Student: The target is peptide deformylase, with this sequence: MIKMRDIIREGNHTLRAEAKQVKFPLSEADQKLANDMMEYLENSQDPELAKKYGLRAGVGLAAPQVDVSEQMAAVLVPSENEDDEPVFKDVIINPVIISHSVQPGALTEGEGCLSVDRDIAGYVIRHDRITLRYYNMAGEEKKIRLKNYPAIVCQHEIDHLHGILFYDHINGDNPFAADDDLVLIS

The starting minibinder is: QSPYEFYRERSEEVQEQLAEARKSADPDPNEIKFLERKLAKYQAYLEAMARGDEDLEDVLLLFRFI

Tutor: However plausible they seem, the structures and binding effects we discuss are computed, not measured.

Student: What do the binder mutations L56D and I66V do?

Tutor: The modelled interaction gets stronger, and the pair becomes the reference. At the binder's tip, the smaller Val66 gives up contact with the target's Val59 and Glu111 but still meets Val153 and His156, and its backbone still hydrogen-bonds to Gly112 and His156. Binder position 56 only grazes the target either way. These contacts don't clearly explain the gain.

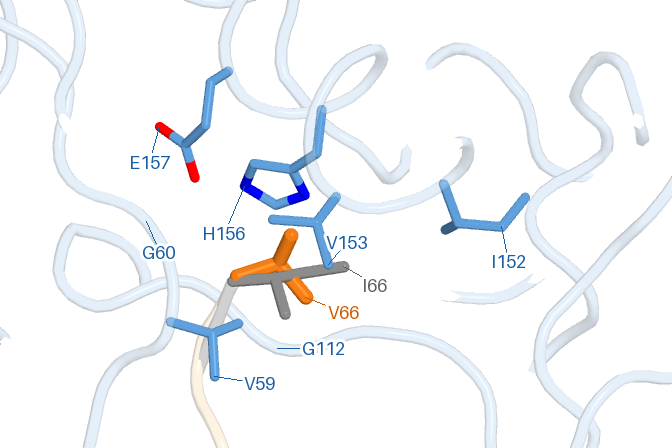
I66V near the target's Gly112, Val153 and His156, with the old side chain gray, the new one orange and target residues blue. Each close-up shows one of several predicted models, with close polar atoms joined by dashes; the discussion ignores those that don't recur across predictions.

Student: What about E13Q with F34E?

Tutor: The modelled interaction is far weaker, with no reliable placement of the binder. In the reference, its Glu13 hydrogen-bonds to the backbone of the target's Asp119, and its Phe34 covers a patch including Glu109, Gly110, Ala121, Tyr123 and Phe176. Swapping that ring for a negative charge near Glu109 could be costly, though E13Q may contribute.

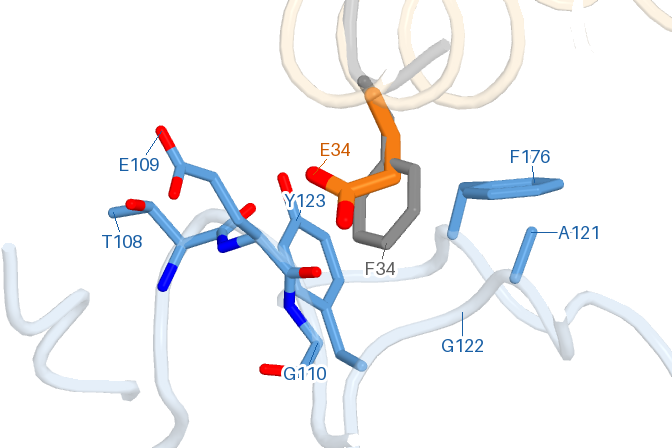
F34E laid onto the reference pose, by the target's Glu109, Tyr123 and Phe176.

Student: And Q17L with D28E?

Tutor: They weaken the modelled interaction. The binder's Glu28 reaches the target's Phe176, which Asp28 only brushed. But leucine's side chain cannot make Gln17's hydrogen bond to the target's Asp119 backbone, and the binder's Glu13 loses its bond there too. That polar loss may outweigh the new contact.

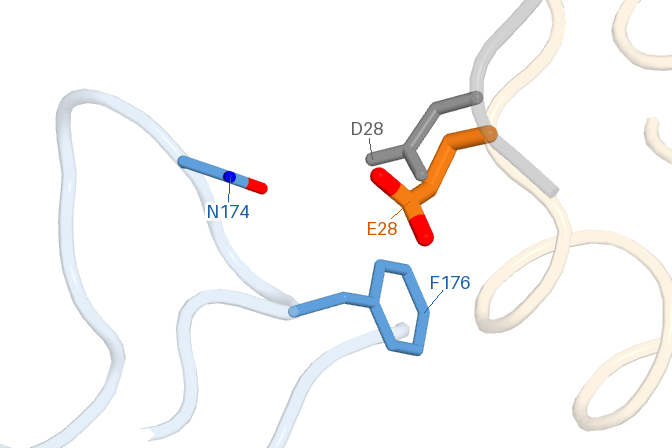
D28E beside the target's Asn174 and Phe176.

Student: How does a round with F34W and F65A go?

Tutor: The modelled interaction weakens greatly. The binder's Trp34 hydrogen-bonds to the target's Glu109 backbone but loses Gly110, Gly122 and Tyr123. In the binder's tail, Ala65 keeps its backbone bonds to the target's Ala57 and Val59 while losing touch with Arg56 and Gly112. This round alone cannot divide the blame.

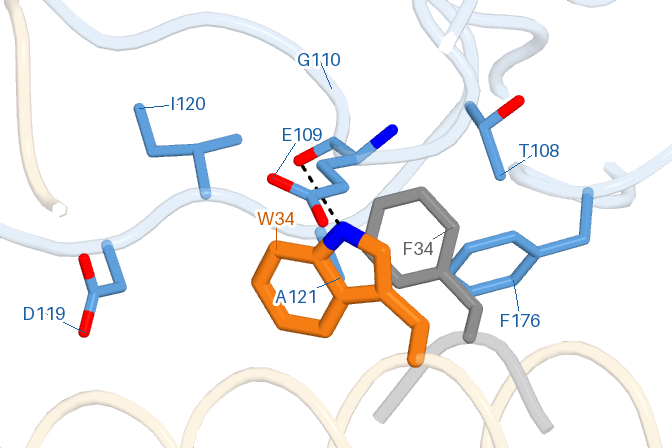
F34W among the target's Glu109, Ile120, Ala121 and Phe176.

Student: Suppose F65A comes with N30V instead?

Tutor: That gives a stronger modelled interaction, and both mutations enter the reference. The binder's Asn30 hardly reached the target's Phe176, whereas Val30 rests against it and Tyr123, a sensible match of a nonpolar side chain to aromatic rings. Ala65 again keeps its backbone bonds, so the ring there seems dispensable. That casts suspicion on Trp34 in the previous round.

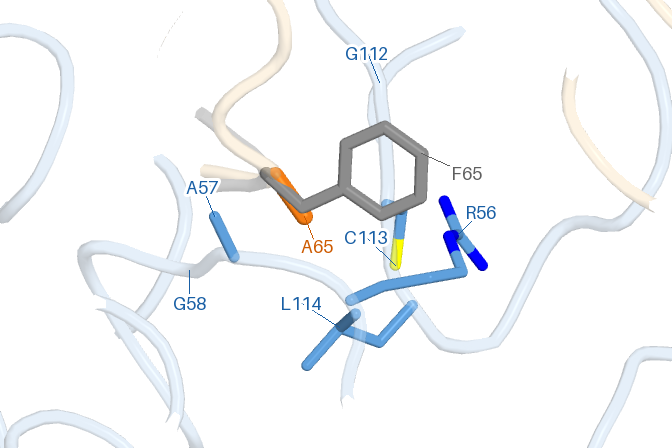
F65A by the target's Arg56, Ala57, Cys113 and Leu114.

Student: What happens with F34W and D56L?

Tutor: The modelled interaction gets weaker. The binder's Leu56 gains contact with the target's Gln45, and Trp34 bonds to the Thr108 backbone, but Gly110, Gly122 and Tyr123 are again lost. Perhaps the larger ring cannot settle where phenylalanine does.

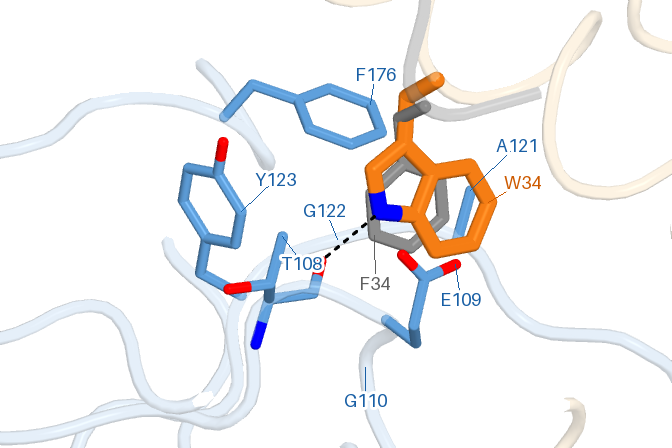
F34W with the target's Thr108, Glu109, Tyr123 and Phe176.

Student: And L60V with F63L?

Tutor: These strengthen the modelled interaction and are carried into the reference. Val60, in the binder's third helix, keeps the target's Gln45 and Pro47 but gives up Asp46, Ala50 and Ala57. Binder position 63 only skims Ala57 before and after. Meanwhile, the binder's Arg64 gains contact with Ala57 and a hydrogen bond to the target's Tyr149, so smaller neighbours may let the tail seat better.

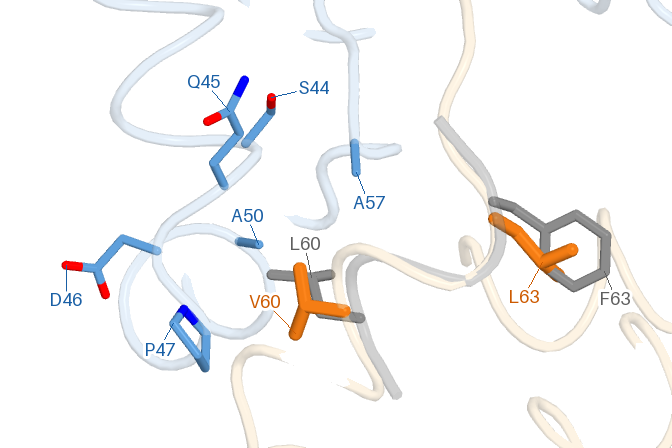
L60V and F63L near the target's Gln45, Pro47 and Ala57.

Student: What comes of F34M and L63V?

Tutor: A much weaker modelled interaction, with no dependable bound arrangement. Methionine is nonpolar but lacks the flat face that the binder's Phe34 lays across the target. Since Leu63 makes so little contact, I suspect the lost ring, though the mutations aren't separated.

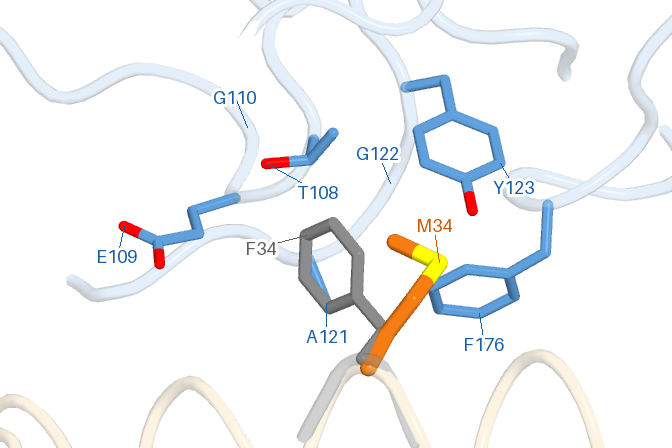
F34M laid onto the reference pose, by the target's Gly110, Ala121, Tyr123 and Phe176.

Student: How about P3L with F34W?

Tutor: The modelled interaction weakens. The binder's Leu3 touches the same target residues as Pro3: Gly54, Leu55 and Arg56. Trp34 bonds to the target's Thr108 and Glu109 backbones yet again misses Gly110, Gly122 and Tyr123, and the binder's Tyr7 loses its hold on Arg56. New hydrogen bonds apparently don't make up for a poorer fit.

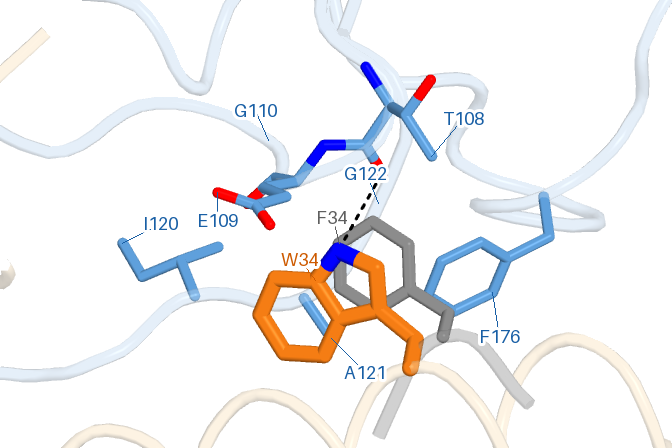
F34W near the target's Thr108, Glu109, Ala121 and Phe176.

Student: What do M49Y and R64A change?

Tutor: The modelled interaction stays about level, so the reference stands. Binder position 49 has no lasting target contact either way. Ala64 keeps the target's Ala57 but loses Val59 and the hydrogen bond to Tyr149. That bond seems inessential, so it is a doubtful explanation for the earlier gain.

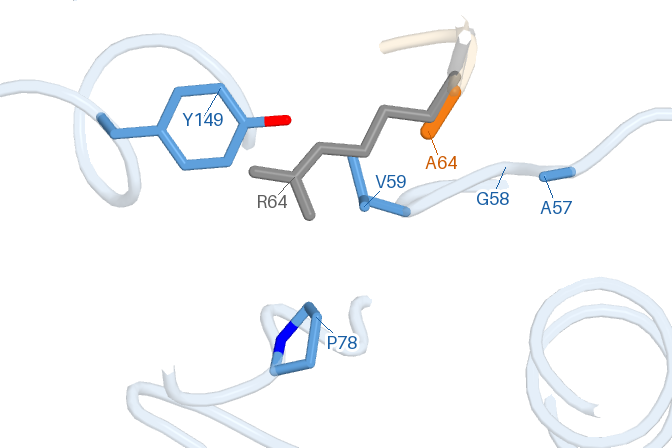
R64A by the target's Ala57, Val59 and Tyr149.

Student: And E54D with A65Y?

Tutor: There is little change in the modelled interaction, and neither is kept. The binder's shorter Asp54 preserves Glu54's salt bridge to the target's Lys51. Tyr65 adds contact with the target's Gly112 and keeps the backbone bonds, which probably matter more here than side-chain size.

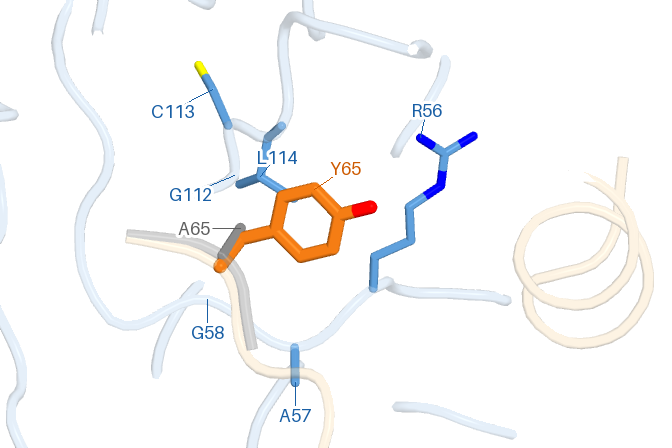
A65Y beside the target's Ala57, Gly112, Cys113 and Leu114.

Student: What follows from E13I and R64I?

Tutor: The modelled interaction becomes far weaker. The binder's Ile13 cannot make Glu13's hydrogen bond to the target's Asp119 backbone. Ile64 loses the target's Tyr149 while adding Gln45 and Gly58. Since Ala64 lost Tyr149 with little effect, position 13 is the likelier cause, though a branched residue at 64 might also hurt.

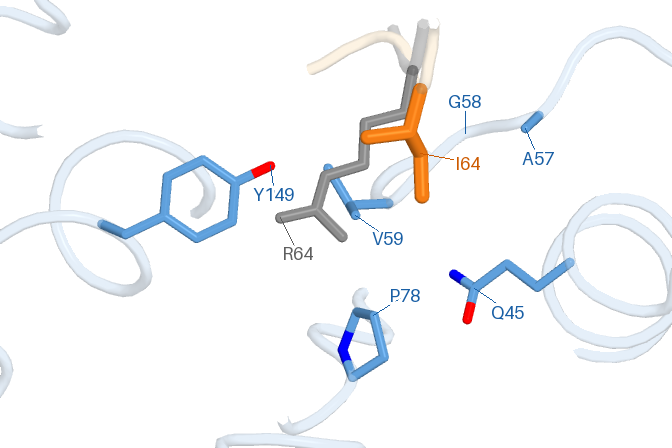
R64I among the target's Gln45, Ala57, Gly58 and Val59.

Student: What about E13Q with D55I?

Tutor: This pair greatly weakens the modelled interaction. The binder's Gln13 keeps the bond to the target's Asp119 backbone, and Ile55 now leans on the target's Pro47, which Asp55 only grazed. Some contacts elsewhere go, including the binder's Lys38 bond to the Ile120 backbone, but they don't explain so large a drop.

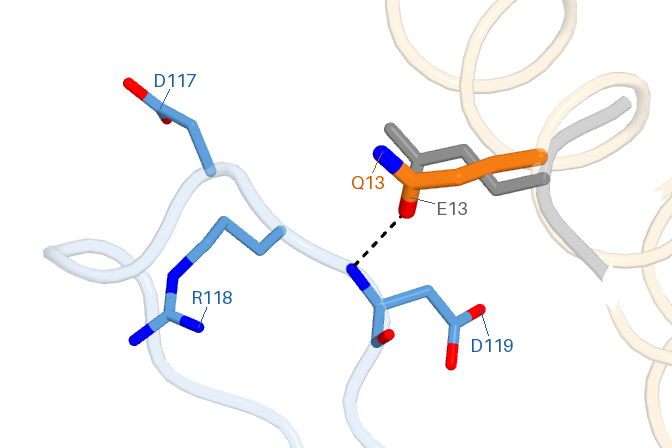
E13Q by the target's Asp117, Arg118 and Asp119.

Student: And Y7E with D56L?

Tutor: The result is a weaker modelled interaction. The binder's Tyr7 both lay against the target's Arg56 and hydrogen-bonded to it, while Glu7 offers just a salt bridge. Leu56 now touches the target's Glu82. Either losing the ring or placing a nonpolar group by that acid could be responsible.

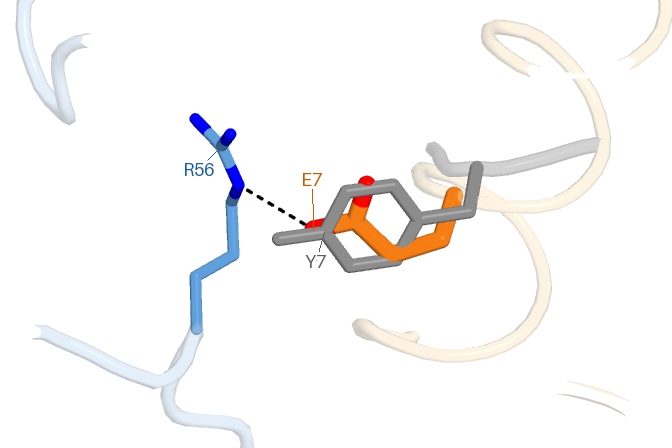
Y7E next to the target's Arg56.

Student: How do K41R and Y42Q fare?

Tutor: They leave the modelled interaction essentially unchanged and aren't adopted. In the binder's second helix, Arg41 keeps the salt bridge to the target's Glu109. Gln42 keeps the hydrogen bond to the target's Asp119 without tyrosine's close fit against it. Preserving the polar links seems sufficient.

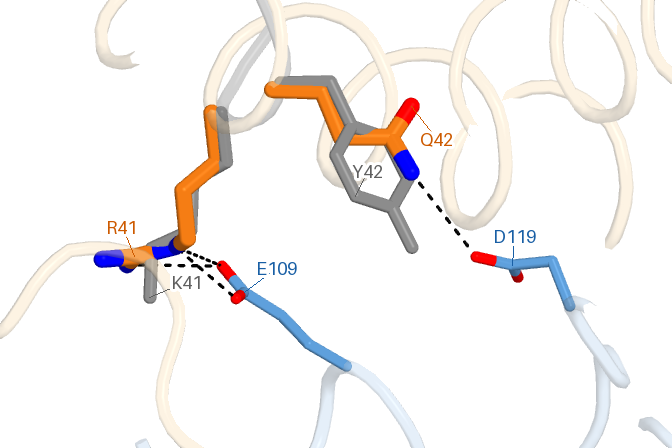
K41R and Y42Q with the target's Glu109 and Asp119.

Student: And Q17K with K41H?

Tutor: The modelled interaction holds about steady, as does the reference. The binder's Lys17 keeps the bond to the target's Asp119 backbone and adds a salt bridge to its side chain. His41 trades the salt bridge with the target's Glu109 for a hydrogen bond. The effects may cancel, or both may be small.

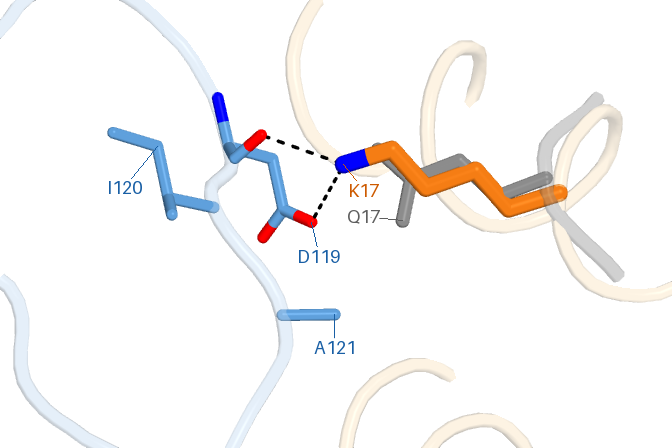
Q17K near the target's Asp119, Ile120 and Ala121.

Student: What do E13F and L63D do?

Tutor: They make the modelled interaction much weaker. The binder's Phe13 touches the target's Asp119 but loses the hydrogen bond, while Asp63 remains marginal. The binder's Tyr7 also lets go of the target's Arg56, and the binder's Arg10 moves near that like charge. The first helix may be sitting less well, though neither mutation is isolated.

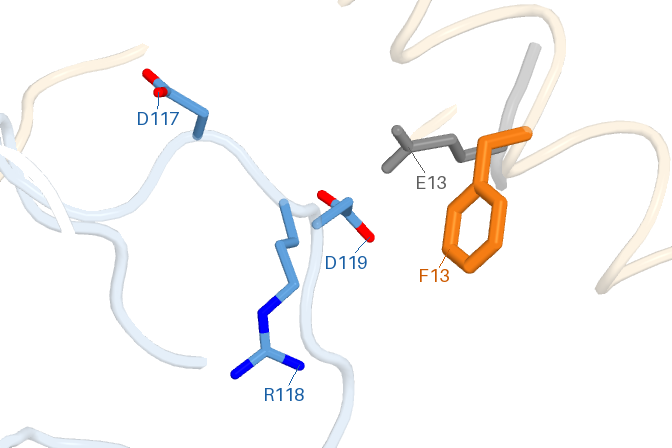
E13F beside the target's Asp117, Arg118 and Asp119.

Student: Which design comes out best overall?

Tutor: The one carrying N30V, L56D, L60V, F63L, F65A and I66V. Its modelled interaction is far stronger than the starting design's, and its interface is predicted with confidence.

Its sequence is: QSPYEFYRERSEEVQEQLAEARKSADPDPVEIKFLERKLAKYQAYLEAMARGDEDDEDVVLLLRAV

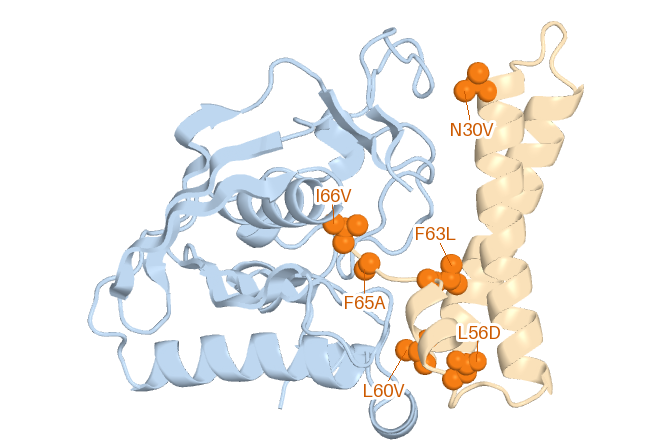
The final complex, with the target pale blue, the binder pale orange and side chains that differ from the start as orange spheres.

Student: So what does this target want from a binder?

Tutor: The predictions favor Phe34 on the binder, spread over the target's patch from Thr108 to Gly110, Ala121 to Tyr123, and Phe176, with nonpolar Val30 alongside. They also favor polar partners around the target's Asp119: Glu13, Lys38, and hydrogen-bond donors at binder positions 17 and 42. The binder's Tyr7 suits the target's Arg56, and a basic or hydrogen-bonding residue at 41 suits Glu109.

In the binder's tail, the predictions favor backbone hydrogen bonds from positions 65 and 66 to the target's Ala57, Val59, Gly60 and Gly112. Valine serves at 66, position 65 accepts small or aromatic side chains, and the modest Val60 and Leu63 do well together.

They argue against replacing the binder's Phe34 with tryptophan, methionine or glutamate, and against changing Glu13, even to glutamine. More tentatively, they disfavor leucine at 17 or 56 and glutamate at 7. Because the mutations come in pairs, the patterns that recur across rounds deserve the most trust.